Engineer: The target is a HEPN domain-containing protein from Bacteroidota: MERTKADYIEYRIGRSEEAFRDAKLLAGNGSWNSCVNRLYYACFYVVSGLLLDIDIQPKTHKGIKINFLMHFVKTEKIDKSLGKFYTNLHDWRGEGDYADYVDFNKTMVFPLIAETEIFINTIKNLISEK

The starting design is a 93-residue minibinder: GLSLEELFEIAIELFEEAKDAKNKKKRRAYAYLFVVAIRQIAAYIEENLSDSDDDSDDDDDDKDFYKNMRKDAQKLLKDFSKVFKDELKLLLQ

In silico complex, binder last:
């Protein structure tokens, strides 16, 4: 079976959509911290697809963040508010158990879900503009 | 999706939680999420004002509703900026 770059990008978009669906199910069950974890991965997967679209495949979560900011946010292809959003999700999930420290609740999660949907759609639109 | 009223309730609660938070990282998270919620409110309002069909004969009450909500959002952001001036600058960079 032959796999193309487009197939790998589509797979990553699919992983993003699955993570977003899982995040919404977790929020429906009151699992707020787990929801935020899945929201991060929803953004992470679609950003990894965007970077692959320009032939960049960083090996770490930090590498993906740095390249996203450098190639798309600093170049103003993506609004800086979405760059801030990704950075905050990355930091909340990342090293030092930041998510445990914040201890998310319903009021924090609902705007995060809405912003994640915007983020995913923005990235998908950029990919499809080729 | 959240209604505009639900978004306002969320933004107000985030502002109050940010003011009450004793932990610096938790305070920053609440303040950041207030800014996120305010942007979502603004987008909701502008979408409904720009989506108004000028061919519609009797939608003036809907436009007045959204214009009043925009003023309320602007006041809430102004109140927030008086308390969290430094945080707002960092979030808008």
């Amino acid at each position: 079976m032959e796999r193309t770059k487009a197939d790998y990008i589509e797979y990553r978009i699919g992983r993003s959509e699955e993570a977003f669906r899982d995040a919404k199910l977790l929020a429906g069950n009151g699992s707020w911290n787990s929801c935020v974890n899945r929201l991060y991965y929803a953004c992470f997967y679609v950003v990894s697809g965007l970077l692959l679209d320009i032939d960049i495949q960083p090996k770490t979560h930090k590498g993906i963040k740095i390249n996203f900011l450098m190639h798309f946010v600093k170049t103003e292809k993506i609004d800086k508010s979405l760059g801030k959003f990704y950075t905050n999700l990355h930091d909340w999930r990342g090293e030092g158990d930041y998510a445990d420290y914040v201890d998310f609740n319903k009021t924090m999660v609902f705007p995060l879900i809405a912003e994640t949907e915007i983020f995913i759609n923005t990235i998908k639109n950029l990919i499809s503009e080729k | 999706g959240l209604s505009l009223e639900e978004l306002f309730e969320i933004a107000i609660e985030l502002f109050e939680e940010a003011k009450d938070a004793k932990n610096k990282k938790k305070r920053r998270a609440y303040a950041y999420l207030f800014v996120v919620a305010i942007r979502q409110i603004a987008a909701y309002i502008e979408e409904n004002l720009s989506d108004s069909d000028d061919d519609s004969d009797d939608d003036d009450d809907d436009k007045d509703f959204y214009k009043n909500m925009r003023k309320d959002a602007q006041k809430l952001l102004k109140d927030f900026s008086k308390v969290f001036k430094d945080e707002l600058k960092l979030l808008l960079q």

How does it sit?

Analyst: Mainly through its second helix. Binder Ala29, Tyr32 and Leu33 gather around target Trp92, while binder Tyr30 and Gln40 hydrogen-bond to target Asn105 and Glu115, respectively. The first helix lies against the target's Thr107 to Pro111 stretch. All structures and binding effects here are computed, not measured.

Engineer: Take I10V+A29R+L90Y. Binder Ile10 touches target Phe110 and Pro111, Ala29 meets target Trp92 and Val102, and Leu90 grazes target Lys84. Is predicted binding more or less avid?

Analyst: Less avid. Arg29 contacts target Trp92 and Met108 and forms a salt bridge with Glu95, but the shorter Val10 loses target Phe110. The new charge pair may not repay the lost packing.

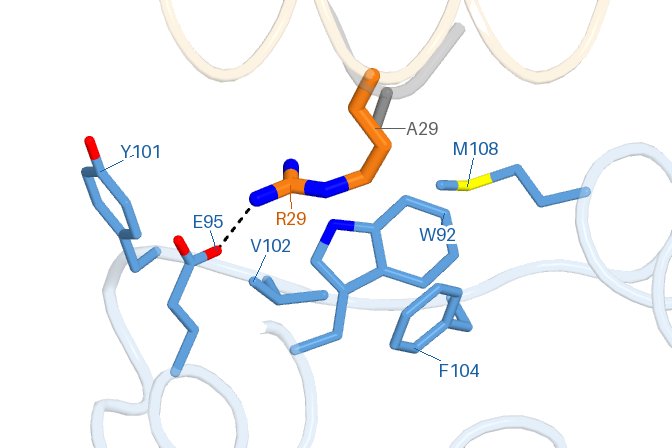
A29R near target Trp92, Glu95 and Met108, with the old side chain gray, the new one orange and target residues blue. Only one of the repeated predictions is pictured each time, with dashes for its possible hydrogen bonds; only those that persist from model to model count as bonds in the text.

Engineer: What does I10R+Q40T+L90F do to predicted affinity? Besides changing binder Ile10 and Leu90, it replaces Gln40, which hydrogen-bonds to target Glu115 and the Pro111 backbone.

Analyst: Lowers it sharply, leaving no reliable pose. Arginine may suit the nonpolar patch under Ile10 poorly, though the substitutions can't be judged separately.

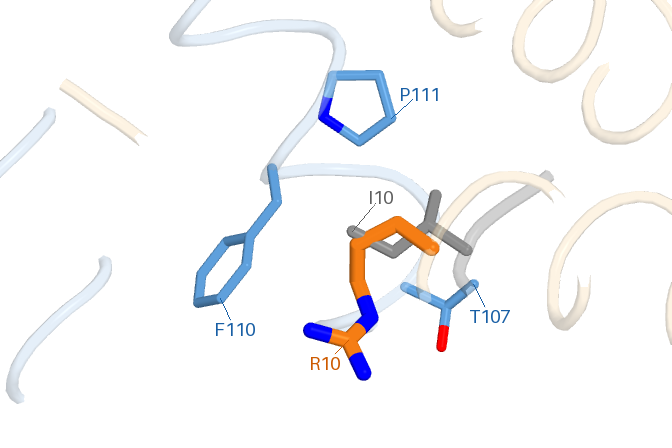
I10R beside target Thr107, Phe110 and Pro111.

Engineer: Rate K24Q+L33E+R39L: helps, hurts or neutral? Binder Lys24 has no steady partner, Leu33 rests on target Trp92, Met108 and Leu112, and Arg39 brushes target Ser81.

Analyst: It hurts predicted binding badly, and the binder's placement becomes uncertain. I suspect Glu33, which would bury a charge among hydrophobic side chains.

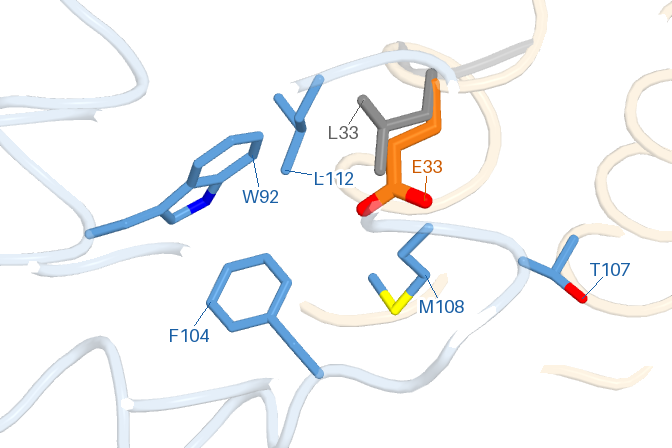
L33E laid onto the earlier pose, near target Trp92, Met108 and Leu112.

Engineer: Binder Tyr32 lies against target Phe85, Asn88 and Trp92. After Y32T, does predicted binding go down?

Analyst: Yes, it goes down. Thr32 keeps only target Trp92. A small side chain apparently cannot span the surface that the ring covers.

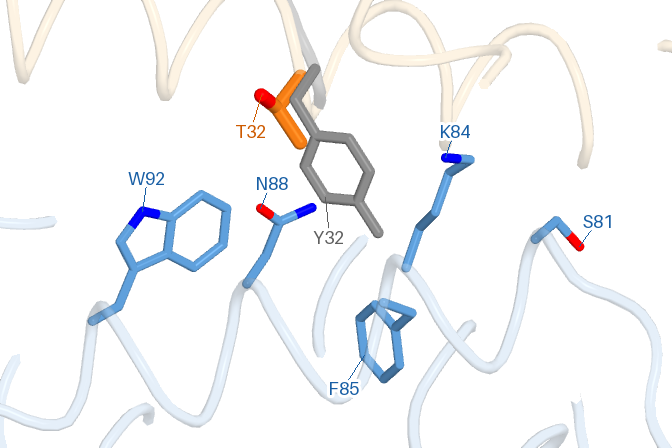
Y32T facing target Phe85, Asn88 and Trp92.

Engineer: I10V+Y30E+L33R changes binder Ile10 and Leu33 in their nonpolar patches, plus Tyr30, which bonds to target Asn105 and covers Met108. Is this mutant predicted to bind more or less avidly?

Analyst: Far less avidly, with no dependable complex. Two new charges beside target Met108 are a plausible cause, since they are costly to strip of water.

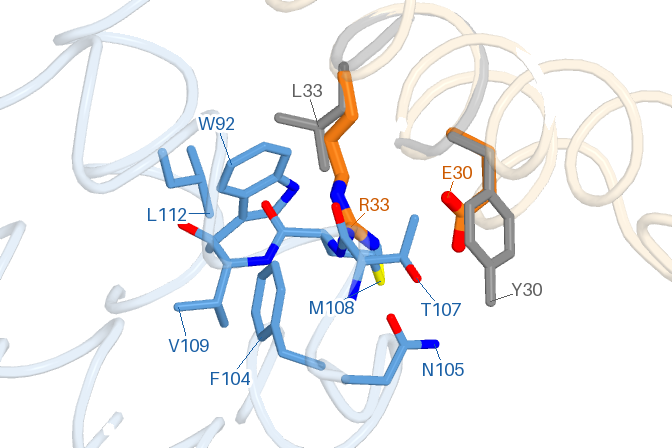
L33R and Y30E laid onto the earlier pose, near target Asn105, Met108 and Leu112.

Engineer: What does N23W+Y30R+V36M do to modelled affinity? Binder Asn23 has no lasting contact, Tyr30 meets target Asn105 and Met108, and Val36 touches target Glu115.

Analyst: Lowers it. Arg30 trades target Asn105 for backbone bonds to Val102 and Asp103, and Met36 adds target Phe85 and Pro111. Meanwhile, binder Ile10 loses target Phe110 and binder Leu33 loses target Trp92, so the gains may come at the expense of the existing fit.

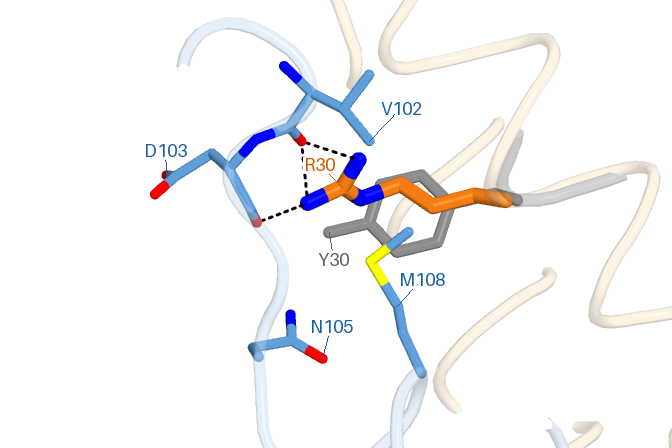
Y30R near target Val102, Asp103, Asn105 and Met108.

Engineer: Rate A37Q+A43H+L90K. Neither binder alanine touches the target steadily, and Leu90 only skims target Lys84.

Analyst: It helps in the prediction and becomes the best design so far. Gln37 reaches target Pro111, Lys90 makes a backbone hydrogen bond with target Lys84, and His43 stays free. Extending the interface may help, but other contacts shift too, including binder Leu33 leaving target Trp92, so no single substitution gets the credit.

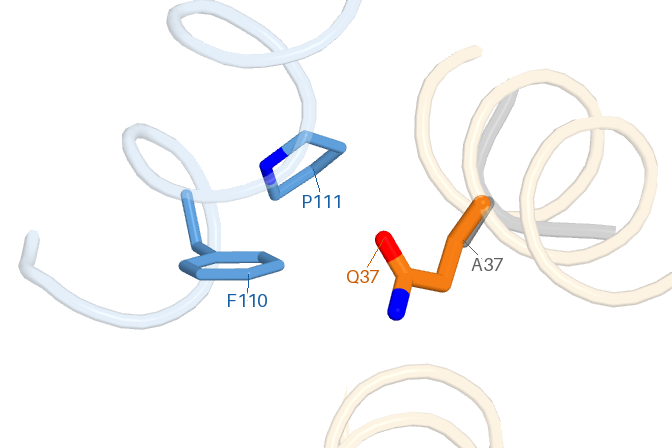
A37Q beside target Phe110 and Pro111.

Engineer: On that design, does predicted binding go down with Y32F+V36D+L92F? Binder Tyr32 covers target Phe85, Asn88 and Trp92, Val36 meets target Pro111 and Glu115, and Leu92 grazes target Lys80.

Analyst: Yes, steeply, and no convincing pose remains. Asp36 would put a negative charge beside target Glu115, a likely source of repulsion. This says little about Phe32 alone.

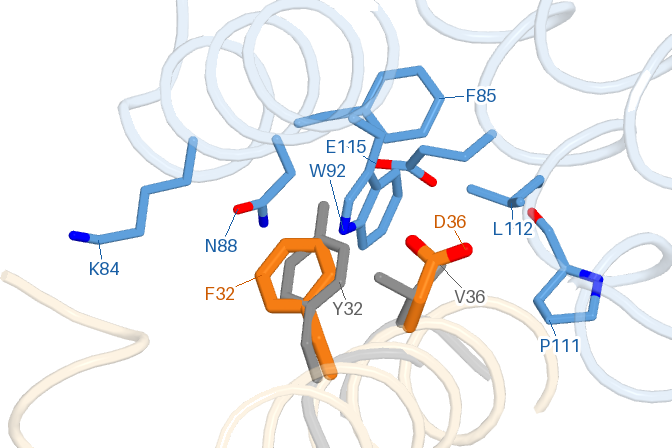
Y32F and V36D laid onto the earlier pose, near target Asn88, Trp92, Pro111 and Glu115.

Engineer: Binder Gln93 lightly touches target Lys80 and Lys84. Is the Q93Y mutant expected to bind more or less avidly?

Analyst: About equally, so it isn't kept. Tyr93 finds no steady partner, and the chain's tip probably contributes little.

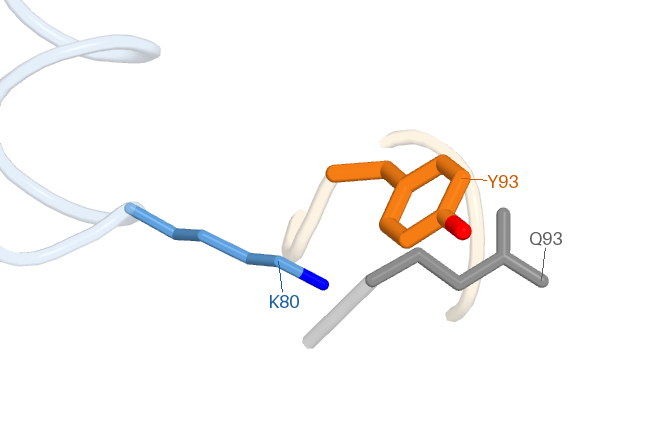
Q93Y near target Lys80.

Engineer: Binder Leu33 now sits against target Met108, Pro111 and Leu112. What does L33E alone do to predicted affinity?

Analyst: Lowers it greatly, with no trustworthy placement. This substitution is enough by itself, which supports the idea that the pocket cannot accommodate a buried charge.

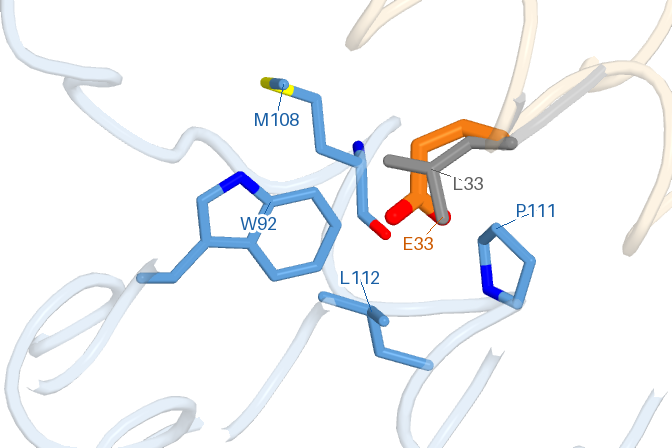
L33E laid onto the earlier pose, among target Trp92, Met108, Pro111 and Leu112.

Engineer: Rate L33I, replacing the same leucine in the same pocket.

Analyst: It helps predicted binding and becomes the best design so far. Ile33 keeps those contacts and adds target Trp92. Binder Ile10 also regains target Pro111, though some outlying contacts go. Isoleucine is similarly hydrophobic but branches nearer the backbone, a shape that seems to fit better.

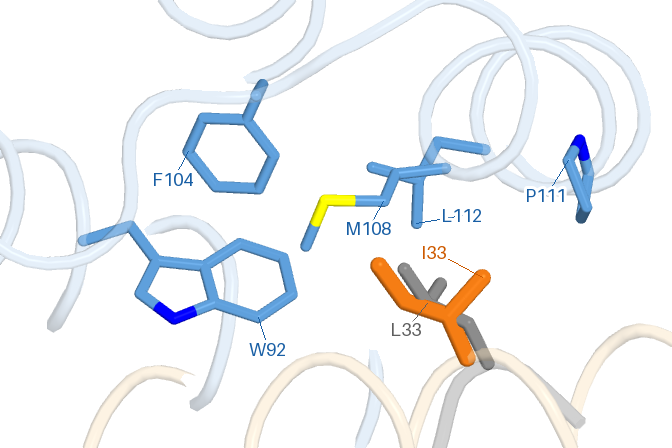
L33I among target Trp92, Met108, Pro111 and Leu112.

Engineer: Does modelled binding go down with A29L+Q40V+L91I? Binder Ala29 touches target Trp92 and Val102, Gln40 bonds to target Pro111 and Glu115, and Leu91 brushes target Lys84.

Analyst: No, it goes up, making this the best design so far. Leu29 lies on target Trp92 and Met108, while Val40 trades the hydrogen bonds for packing against target Ala114 and Glu115. Binder His43 reaches target Ile118, and binder Leu92 makes a backbone bond with target Lys80. Better nonpolar packing may explain the gain, although Ile33 loses target Trp92 and Tyr32 loses target Phe85.

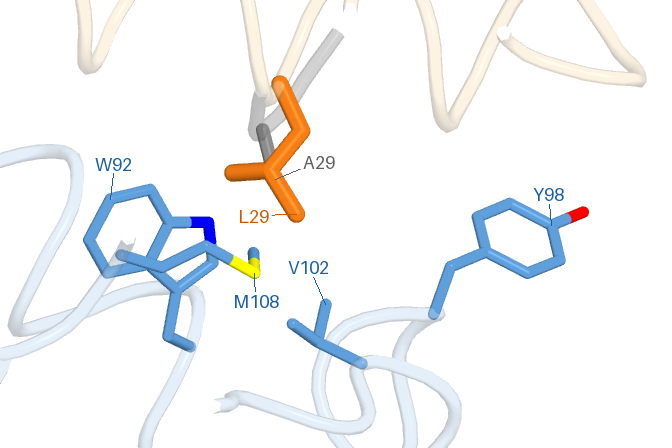
A29L near target Trp92, Val102 and Met108.

Engineer: Binder Ile12 has no steady target contact. Is I12V predicted to bind more or less avidly?

Analyst: About equally, and it isn't adopted. Val12 also stays clear of the target, so the missing carbon probably matters little.

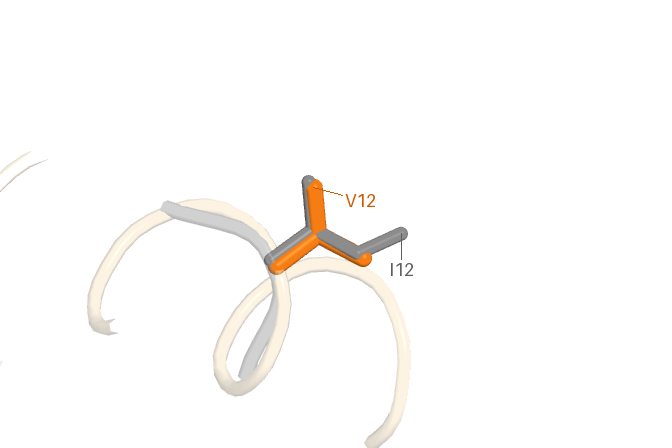
I12V, with no target residue close enough to draw.

Engineer: What does L7K+D20N+L77Y do to expected affinity? None of those binder residues currently holds a target contact.

Analyst: Leaves it roughly unchanged, so the design stays as it is. The replacements make no steady contacts either, and binder Tyr32 slips off target Lys84 without evident cost.

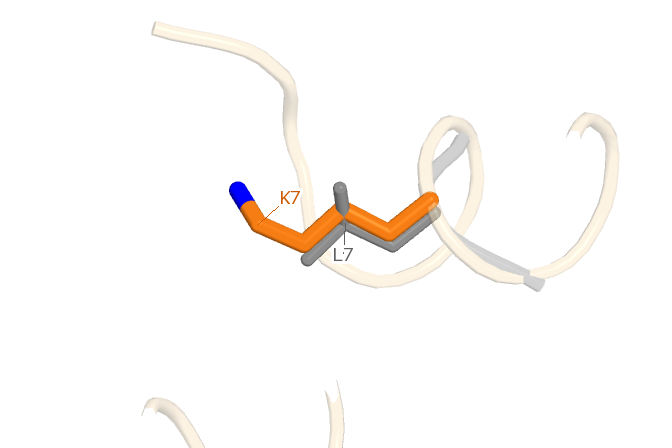
L7K, with no target residue within drawing range.

Engineer: Rate I33T+V40S+L92F. Binder Ile33 meets target Met108, Pro111 and Leu112, Val40 meets target Ala114 and Glu115, and Leu92 has its backbone bond with target Lys80.

Analyst: It hurts predicted binding severely. Thr33 loses target Pro111, Ser40 only grazes target Ala114, and Phe92 loses the bond. Smaller, more polar residues at 33 and 40 probably leave both patches underfilled.

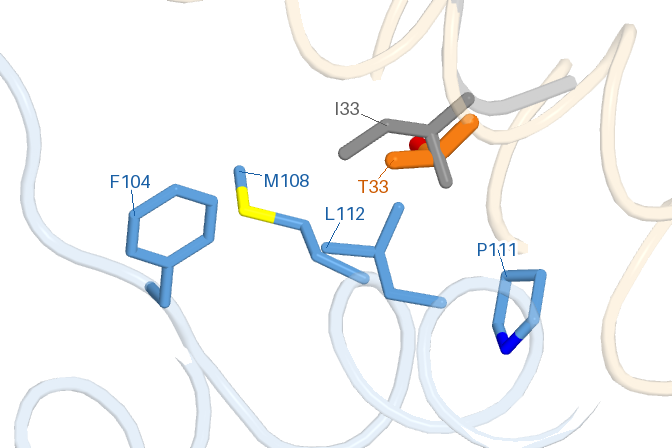
I33T near target Met108, Pro111 and Leu112.

Engineer: With K25W+Y30Q+I91W, does predicted binding go down? Binder Lys25 skims target Tyr101, Tyr30 engages target Asn105 and Met108, and Ile91 skims target Lys84.

Analyst: Yes, it goes down. Trp25 finds target Tyr98, and Trp91 finds target Lys84 and Asn88. However, Gln30 loses target Asn105, and the bonds to target Thr107 from binder Glu13 and to target Lys80 from binder Leu92 disappear. Binder Glu17 picks up target Asn105 and Thr107, but the gains apparently don't compensate.

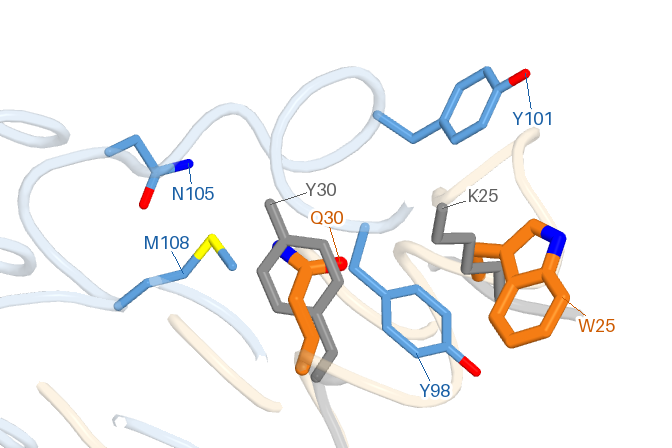
Y30Q and K25W near target Tyr98, Tyr101, Asn105 and Met108.

Engineer: Binder Asp64, in the third helix, has no stable target partner. Is D64G predicted to bind more or less avidly?

Analyst: Much the same, and it isn't carried forward. Gly64 remains away from the interface, and a new contact between binder Leu29 and target Phe104 brings no clear benefit.

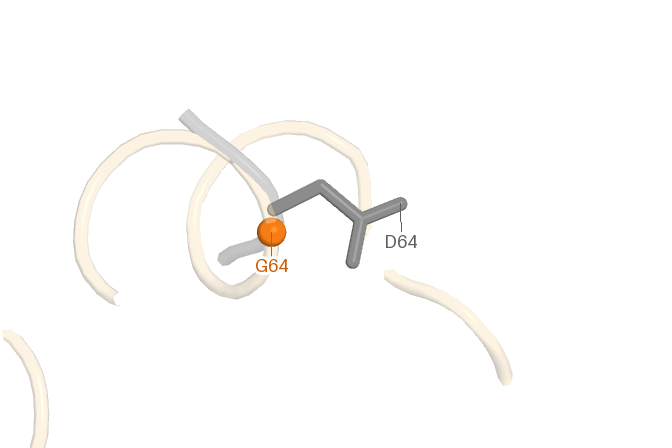
D64G, with no target residue near enough to show.

Engineer: What does Y30M+Y32Q+V40L do to predicted affinity? Binder Tyr30 engages target Asn105 and Met108, Tyr32 covers target Lys84, Asn88 and Trp92 and bonds to Asn88, and Val40 meets target Ala114 and Glu115.

Analyst: Lowers it a great deal. Met30 keeps only target Met108, Gln32 keeps only target Trp92, with a hydrogen bond, and Leu40 shifts to target Pro111 and Ala114. Binder His43 also loses target Ile118. Removing both tyrosines is a likely cause, though bulkier leucine may contribute.

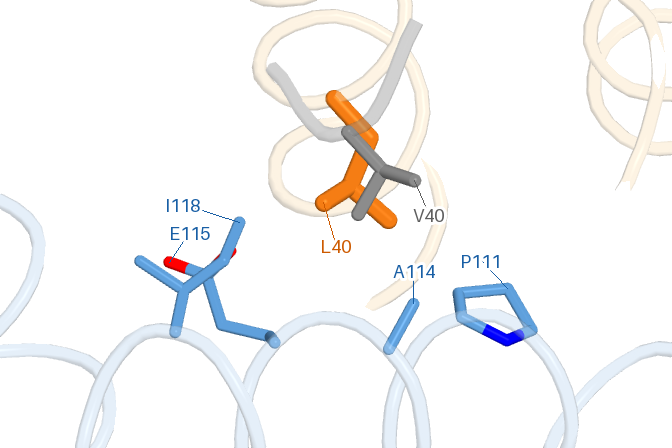
V40L near target Pro111, Ala114, Glu115 and Ile118.

Engineer: Which design is best overall?

Analyst: The one carrying A29L+L33I+A37Q+Q40V+A43H+L90K+L91I. It is predicted to bind far better than the start, with a confidently modelled interface: GLSLEELFEIAIELFEEAKDAKNKKKRRLYAYIFVVQIRVIAHYIEENLSDSDDDSDDDDDDKDFYKNMRKDAQKLLKDFSKVFKDELKKILQ

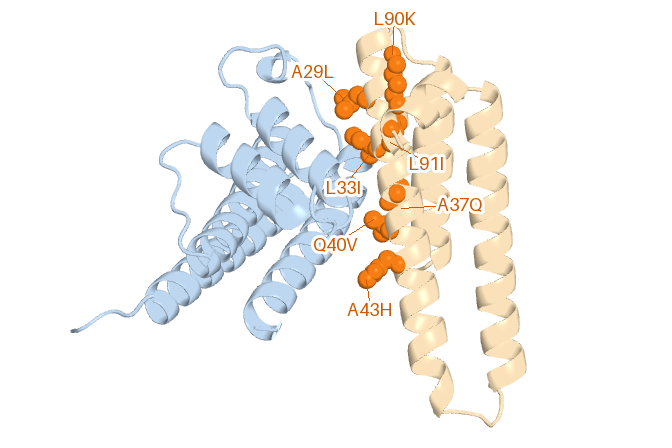
The whole final complex, with the target pale blue, the binder pale orange and side chains that differ from the start as orange spheres.

Engineer: What does this target want from a binder?

Analyst: The predictions favor a hydrophobic face on the second helix. Binder position 33 prefers isoleucine, against target Met108, Pro111 and Leu112, while position 32 favors tyrosine, spanning target Asn88 and Trp92. Those two preferences rest on single substitutions.

Combined mutants support leucine at 29, tyrosine at 30 for target Asn105 and Met108, and compact valines at 36 and 40 beside target Glu115. Binder Ile10, Glu13 and Leu14 cover the target's Thr107 to Pro111 stretch, while binder Gln37 and His43 reach target Pro111 and Ile118.

The predictions argue against charge at 33 and shrinking 32, and more tentatively against an acid at 36, arginine at 10 or 29, and serine at 40. Extra contacts elsewhere do not reliably make up for disturbing that central packing.